# A nanobody against the charged strands of HlyU

The chemical problem at this site was how to bind a surface rich in charge and short of hydrophobic side chains. The target, the transcriptional activator HlyU from Pseudovibrio (possibly a single domain of it), presented strands and loops in which glutamates, lysines and an arginine lay among a tyrosine, a leucine and a glutamine. Covering such groups costs them their water, and a binder must repay that cost with well-placed partners.

All structures and changes in binding described here were computational predictions, and none was confirmed by measurement.

Target sequence: MGFFSRLFGGNKDENSAPAAKAEEFEGYLIYSEPSRRGGQWQTAGRITKQFGEETKEHVFIRADTHASEDEAKEFSSRKAKQIIKEMGDGMFT

Starting nanobody: QVQLQESGGGLVQPGGSLRLSCAASGTIVSKRVMGWYRQAPGKERELVASILNNGRTGYAESVEGRFTISRDNVKNTLYLQMNSLKPEDTAMYYCRDIPSGSWGQGTQVTVSS

This is the structural model for those sequences.
């Protein structure tokens, strides 16, 4: 069951989802998507990579929160780069 | 074989708008991870906007709120709507079919100061 399945009477949430900060790093695409948590923003995002015709995705969420969305996007970007350097393609298993 | 042809570039004043098009063959734009990249003189090619196969979009921080990536399934065409253009947006813009790694030939956007 997808987290976005109910918004428009089905599975249309993906087409109306908020835009992310996007960047390419070492052949991976990073989408920095901090989560609002109370009055702060939690480090979070997704990392994707193409394997042939398949796009694989790794979702990450961390405990740290930040006063601004822009700051959280920066920390999310840094965390994503760390995951890429530490795990490489292993993040998708 | 994937073929991509960009169009819609040109010379525009700061604050102006342009809409880039990328006509595709050999791929189905609505089912692929697609992207727009740009390369300014003396710089590396950088991701500007992407659209995932499920329709989610992402933007470089420098263009967020000003650019919109979209696609037309009937025309098999990827678009980049560029509003509030700045001199630093001056670059050659490229469409990319990310799964195949294929690039178009590019379309020049020049924002005069």
């Amino acid at each position: 069951m997808g987290f976005f399945s109910r918004l428009f009477g089905g599975n249309k949430d993906e087409n109306s989802a908020p835009a992310a900060k996007a960047e390419e790093f070492e052949g991976y695409l990073i989408y920095s998507e901090p989560s609002r948590r109370g009055g702060q923003w939690q480090t979070a995002g997704r990392i994707t990579k193409q394997f042939g015709e398949e796009t694989k995705e790794h979702v990450f969420i961390r405990a740290d929160t930040h006063a601004s969305e822009d700051e959280a996007k920066e920390f999310s970007s840094r965390k994503a780069k760390q995951i890429i350097k530490e795990m490489g393609d292993g993040m998708f298993t | 074989q994937v073929q991509l042809q960009e169009s819609g570039g040109g010379l525009v004043q700061p604050g102006g708008s342009l809409r880039l098009s990328c006509a595709a063959s050999g791929t189905i734009v609505s089912k692929r991870v697609m992207g727009w990249y740009r390369q300014a003189p003396g710089k590396e090619r950088e991701l500007v906007a992407s659209i995932l196969n499920n329709g989610r979009t992402g933007y470089a921080e420098s263009v967020e709120g000003r650019f919109t990536i979209s696609r037309d399934n009937v025309k098999n065409t990827l678009y980049l709507q560029m509003n509030s253009l700045k001199p630093e947006d001056t670059a050659m813009y490229y469409c990319r079919d990310i799964p195949s790694g294929s690039w178009g030939q590019g379309t020049q956007v020049t924002v005069s100061s």

Residues are numbered sequentially along each chain, without an antibody numbering scheme.

In the starting model, the binder's T57 and Y59 made backbone hydrogen bonds to the target strand carrying A20 and A22, while framework L47 rested against the target's A22 and E23. The binder's Y37 and R96 both engaged target E24, and its S50 and L52 met target Y31. Further out, the binder's R32, E61 and E64 formed salt bridges with the target's E53, K21 and K73, respectively. Each variant was built on the best design so far, called the current lead, and compared with it.

## CDR2 and CDR3 over the target's strands

With G55L in CDR2 and P99L in CDR3, predicted binding came out weaker than for the starting design. The binder's G55 had made no lasting contact, whereas P99 had rested against target Q50. The variant could not be placed reliably on the target, so there were no new contacts to interpret. Glycine and proline both shape loops, and replacing either could have disturbed the backbone. Neither substitution was kept.

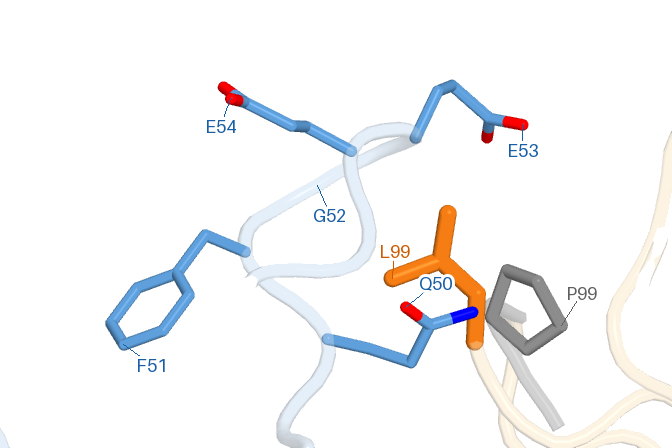
P99L laid onto the earlier pose near target Q50, F51 and E53, with the old side chain in gray, the new one in orange and target residues in blue. These views use one predicted model apiece and draw its polar contacts as dashes; a bond that most other predictions lack is treated as absent in the text.

According to the structural model, L52E in CDR2 greatly increased binding. Leucine had simply lain against target Y31. Glutamate kept that packing, extended it to target T48 and hydrogen-bonded to both residues. It probably suited this spot because its methylene groups could cover the ring while its carboxylate accepted bonds from the hydroxyls.

The binder's K31 and V33 also gained backbone hydrogen bonds with target Q50, although its T57 lost the bond to target A20 and its E61 lost the bridge to target K21. The L52E design became the current lead.

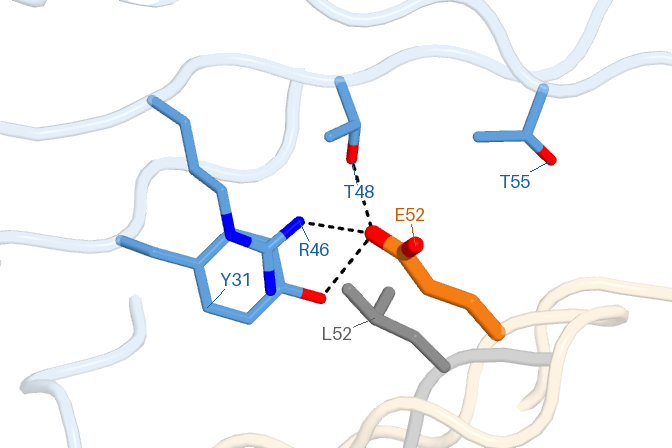
L52E with target Y31, R46, T48 and T55.

## CDR1 and the base of CDR3

The variant combining V33L in CDR1 with G55D was predicted to reduce affinity. The binder's V33 had nestled against target Q50. Leucine kept the backbone hydrogen bond there but packed against target L29 instead. D55, like the glycine before it, found no steady partner, and a bridge that the lead made between binder E61 and target K73 disappeared. The pair was dropped.

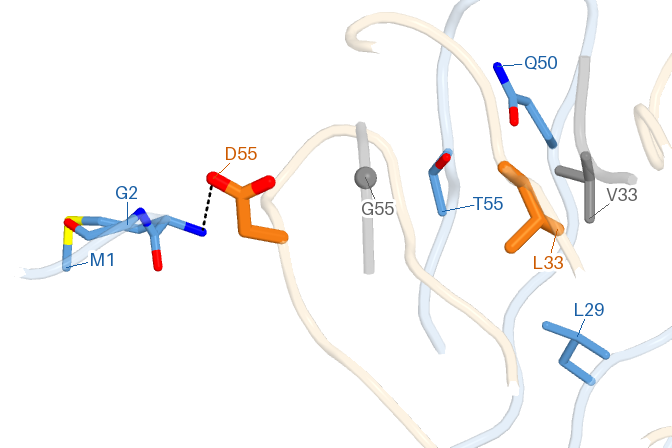
V33L and G55D with target M1, G2, L29, Q50 and T55.

With V33L alone, computed binding again came out weaker than for the current lead. Leucine made the same move from target Q50 to L29, and the binder's E61 exchanged target K73 for K21. This substitution was therefore enough to incur a penalty without G55D. In this pose, valine's fit against Q50 may have been worth more than the new hydrophobic contact. The lead kept V33.

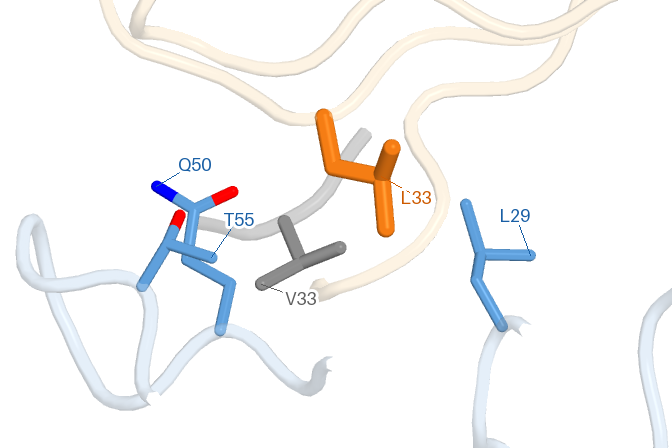
V33L with target L29, Q50 and T55.

In the model, R96K in CDR3 left binding essentially unaffected. Lysine formed a salt bridge with target E24, just as arginine had. This suggested that a positive charge on a long side chain was sufficient, with no particular need for the guanidinium group. Since nothing was gained, R96 stayed.

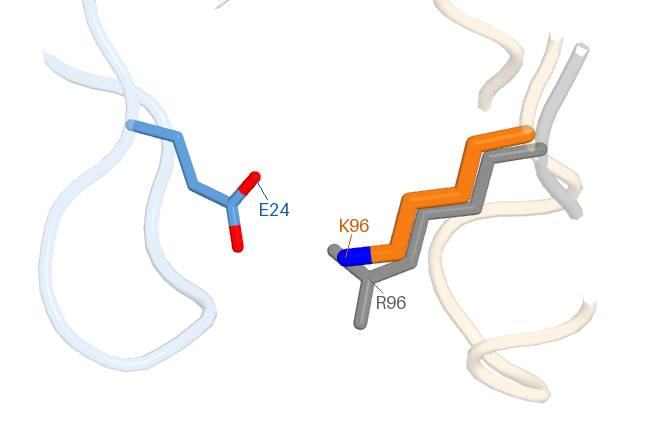
R96K with target E24.

## The CDR2 hairpin and its neighboring loops

The variant carrying E52V and N53L was predicted to lower affinity sharply. In the lead, the binder's E52 had hydrogen-bonded to target Y31 and T48, and its N53 to target T55 and the backbone of target E53. The variant had no dependable binding pose. Neither aliphatic side chain could have made those hydrogen bonds, a plausible cause, though the loss could not be divided between them. Both were discarded.

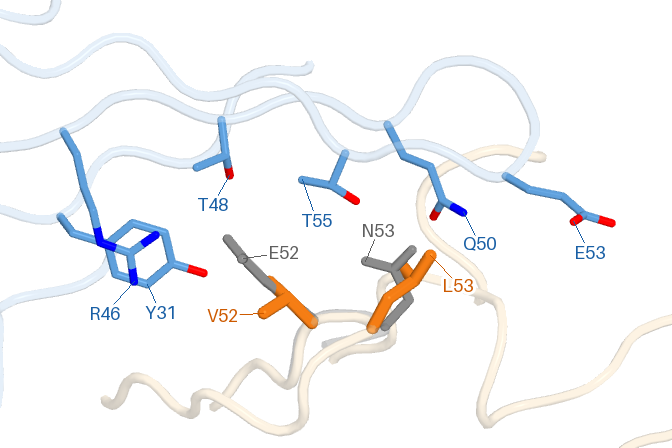
E52V and N53L laid onto the earlier pose, with target Y31, T48, E53 and T55.

With G58L in CDR2, predicted binding came out far weaker than for the current lead. The binder's G58 had only grazed target A20, A22 and Y31, and with leucine the model could not settle on a complex. This glycine lay between T57 and Y59, where the two backbones ran together, so its light contact probably reflected a gap too narrow for a large side chain. Glycine was retained.

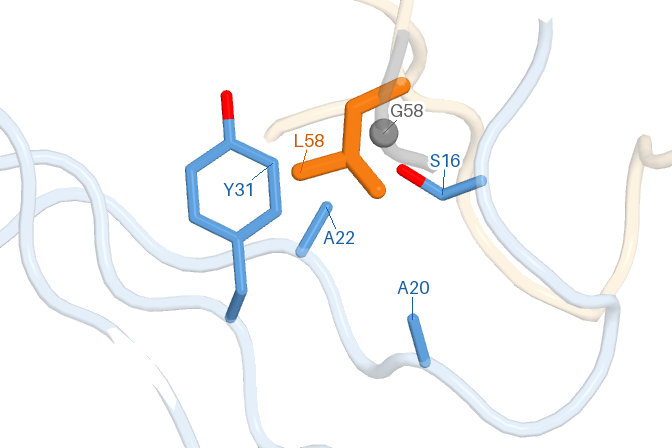
G58L with target S16, A20, A22 and Y31.

According to the model, R32H in CDR1 together with G58N greatly decreased binding. In this lead, the binder's R32 only brushed target Q50, and G58 sat at the strand junction. Once again no trustworthy pose emerged. Crowding by asparagine would be consistent with the leucine result, but the histidine could also have contributed. Neither was carried forward.

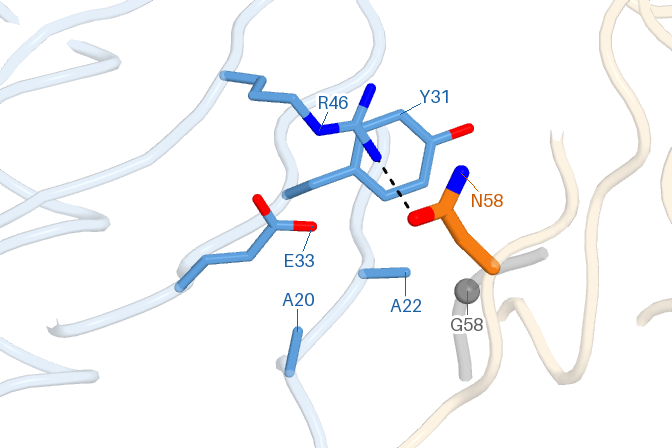
G58N with target A20, A22, Y31, E33 and R46.

I98G in CDR3 was a strongly affinity-reducing change in the prediction. The binder's isoleucine had packed against target L29, whereas glycine made only a glancing contact with target Q50. Other interactions went too: binder K31 with target Q50, binder N53 with the backbone of target E53, and binder E61 with target K73. The spread of losses suggested that I98 both supplied scarce hydrophobic contact and helped seat the nanobody. It stayed in the lead.

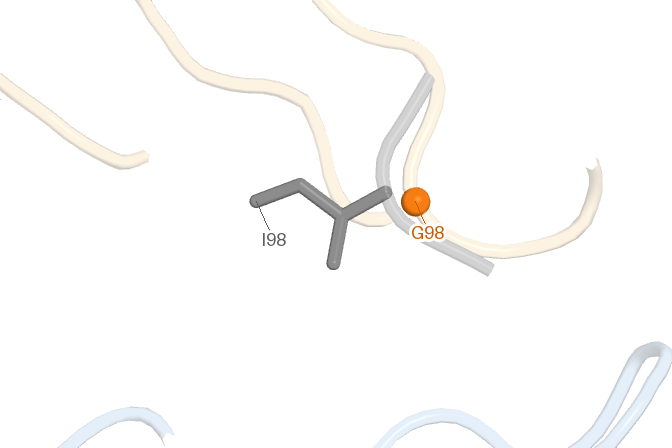
I98G, with the old binder laid onto the new pose and no target residue near enough to be drawn.

## CDR1 and the CDR2 turn

With K31N and V33L together, predicted binding came out stronger than for the current lead, and the pose shifted. The binder's K31 and V33 had both made backbone hydrogen bonds with target Q50. N31 now had no steady contact, and L33 only skimmed target L29, Y31 and Q50. The binder's R32 gained a salt bridge with target E53. Its E52 lost the hydrogen bonds to target Y31 and T48, along with the packing against T48, and came near the target's similarly charged E33 and E57.

The new bridge may have helped, but these mixed changes did not fully explain the gain. V33L alone had been unfavorable on the same lead, so the improvement depended on K31N, either by itself or in combination with the leucine. Both were carried into the new lead.

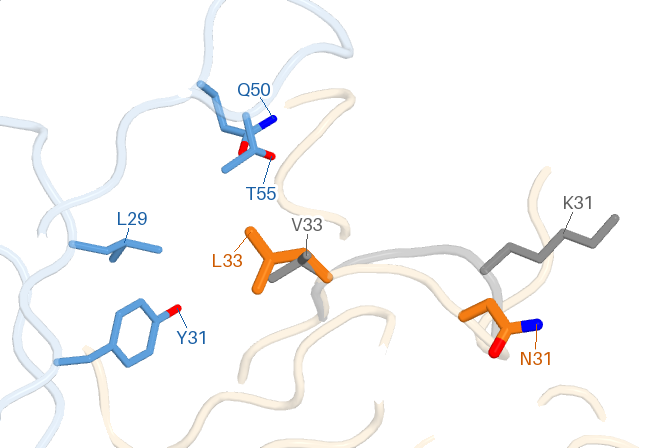
K31N and V33L, with the old binder laid onto the new pose, beside target L29, Y31, Q50 and T55.

According to the structural model, E52T greatly decreased binding. In the shifted pose, the binder's E52 lay against target Y31 and formed a salt bridge with target R46. Threonine scarcely reached Y31 and had no charge to offer R46. Relief from the nearby target glutamates did not compensate, nor did new interactions of binder S50 with target Y31 and binder E64 with target K73. Taken with the leucine and valine variants, this suggested that the position needed both reach and a carboxylate. E52 was kept.

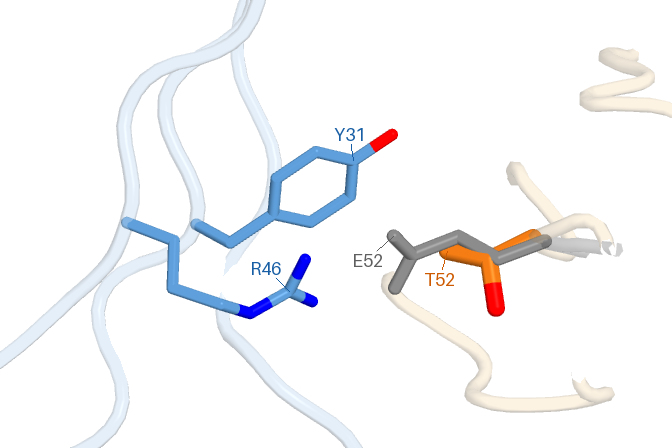
E52T with target Y31 and R46.

G55D, now made on the lead containing N31 and L33, was predicted to enhance affinity. Neither glycine nor aspartate held a steady contact with the target, so the contacts offered no explanation. An effect on the CDR2 turn or on longer-range electrostatics was possible. Its earlier appearance had been alongside V33L, which was unfavorable by itself in that background, so that result had said little about the aspartate. D55 joined the current lead.

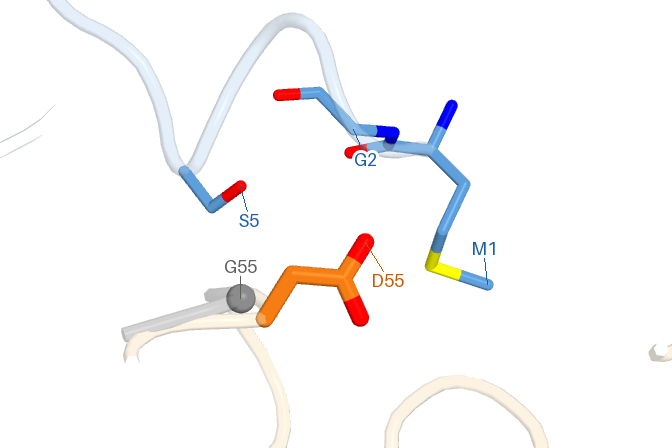
G55D with target M1, G2 and S5.

With N53T, computed binding came out weaker than for the current lead. In this pose, neither asparagine nor threonine at binder position 53 engaged the target consistently. The only other difference was that binder E61 no longer sat near target E74, which should have eased repulsion. The contacts thus left the loss unexplained, although a β-branched residue may have suited the turn less well. N53 remained.

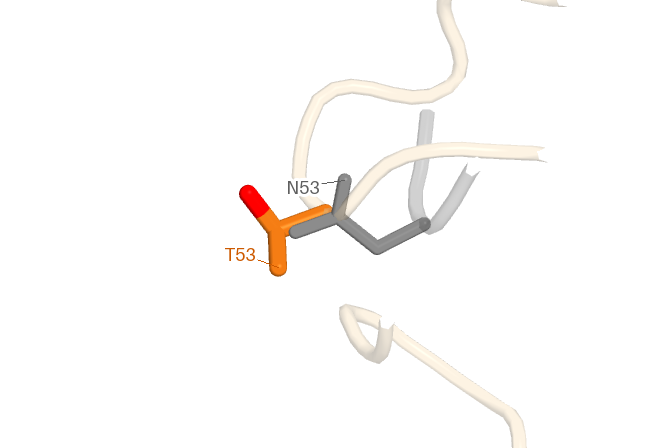
N53T, with no target residue near enough to be drawn.

## The charged rim and the floor of the interface

In the model, R32L decreased binding severely. The binder's arginine had formed a salt bridge with target E53, and the leucine variant yielded no credible pose. Because this substitution stood alone, it showed that the lead depended on R32, most likely for a positive charge that could reach the acidic target loop. The arginine was retained.

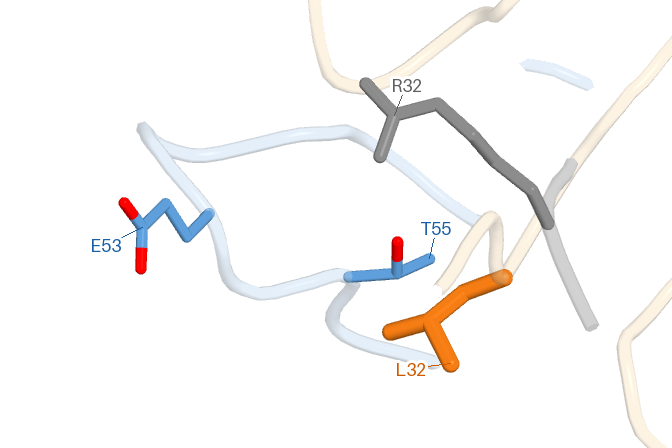
R32L with target E53 and T55.

The variant pairing R32Q with P99V was also predicted to reduce affinity greatly. The binder's R32 and P99 had both engaged target E53, by a salt bridge and by packing. Glutamine made only slight contact with target Q50, and valine packed against Q50 as well, so neither held E53. Repulsive approaches of binder E52 to target E57 and binder E61 to target E74 vanished without rescuing the design. Loss of the bridge fitted the R32L result, but P99V may have shared responsibility. The lead was unchanged.

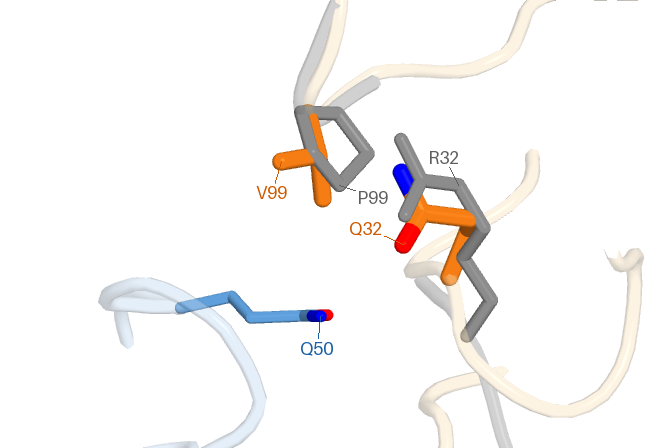
R32Q and P99V, with the old binder laid onto the new pose, beside target Q50.

With N53W and R56D in CDR2, predicted binding came out far weaker than for the current lead. The binder's N53 had no steady partner, but its R56 bridged to target E33 and lay against target R46 despite their shared charge. The variant could not be positioned with any certainty. Aspartate would have removed that bridge and put a negative charge near E33, while tryptophan might have crowded the turn. Their effects were not separated, and neither was kept.

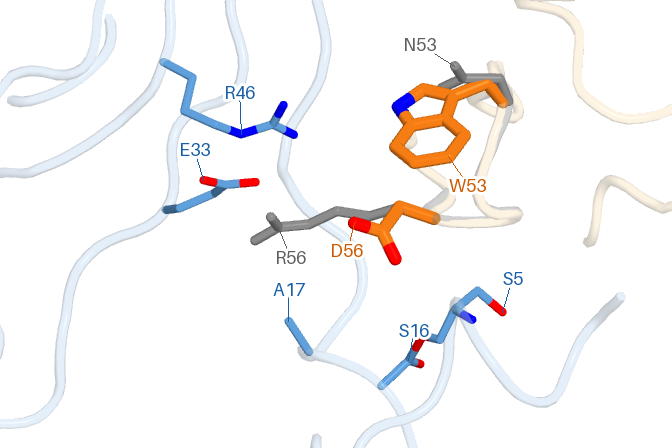
N53W and R56D laid onto the earlier pose, with target S16, A17, E33 and R46.

According to the structural model, S50R in CDR2 greatly decreased binding. The binder's small serine had lightly touched target A22 and Y31, and with arginine no convincing complex formed. As at binder position 58, sparse contact probably concealed a shortage of room. Arginine would also have brought a positive charge toward target R46. S50 stayed.

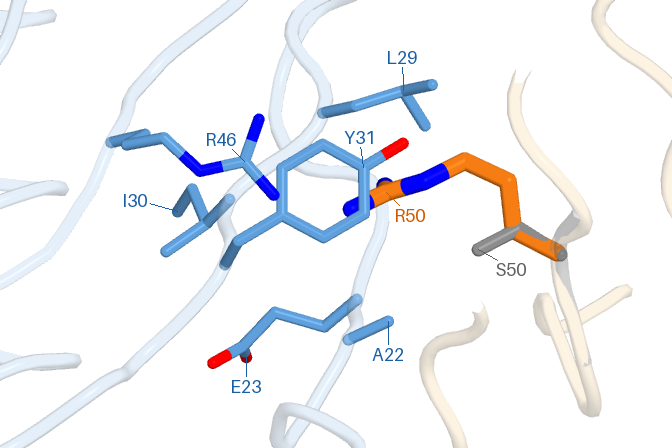
S50R laid onto the earlier pose, with target A22, E23, L29, Y31 and R46.

## What the target asks of a binder

The best design overall carried K31N, V33L, L52E and G55D. Its predicted binding was far stronger than that of the starting nanobody, and its interface was modelled with confidence.

Final sequence: QVQLQESGGGLVQPGGSLRLSCAASGTIVSNRLMGWYRQAPGKERELVASIENNDRTGYAESVEGRFTISRDNVKNTLYLQMNSLKPEDTAMYYCRDIPSGSWGQGTQVTVSS

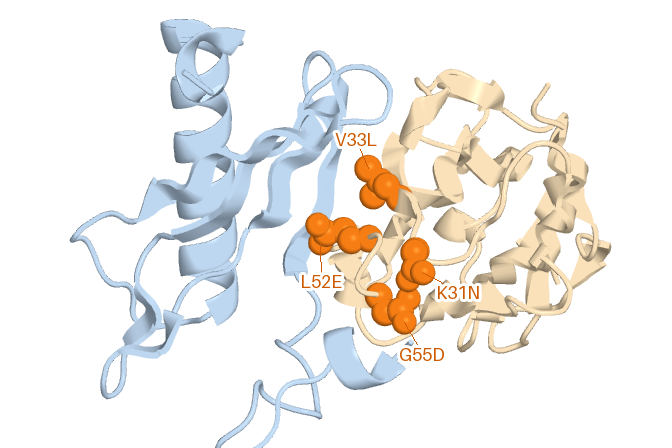
The whole final complex, with the target in pale blue, the binder in pale orange and the side chains that differ from the start as orange spheres.

The predictions favored a binder that paired its backbone with the target strand and placed specific charges around that junction. In the final model, the binder's T57 and Y59 bonded to the target backbone at A20 and A22, L47 covered target A22 and E23, and Y37 hydrogen-bonded to target E24. Binder E61 and E64 bridged to target K21 and K73. None of these positions was varied, so their importance was inferred from the structure alone.

Among the binder positions tested, the predictions favored glutamate at 52, against target Y31 and R46, and arginine at 32, facing target E53. Either arginine or lysine served at 96, opposite target E24. Position 98 fared far better with the hydrophobic bulk of isoleucine than with glycine. R56, bridging to target E33, and P99, against target E53, looked worth preserving, though both were changed only in pairs. L33 was favored only in the company of N31, and N53 and D55 were preferred for reasons the contacts did not reveal.

The changes to avoid, on these predictions, were bulky side chains at binder positions 50 and 58, neutral replacements for R32 or E52, and stripping away the side chain of I98. At this site, a small residue with little contact was no sure sign of space to fill.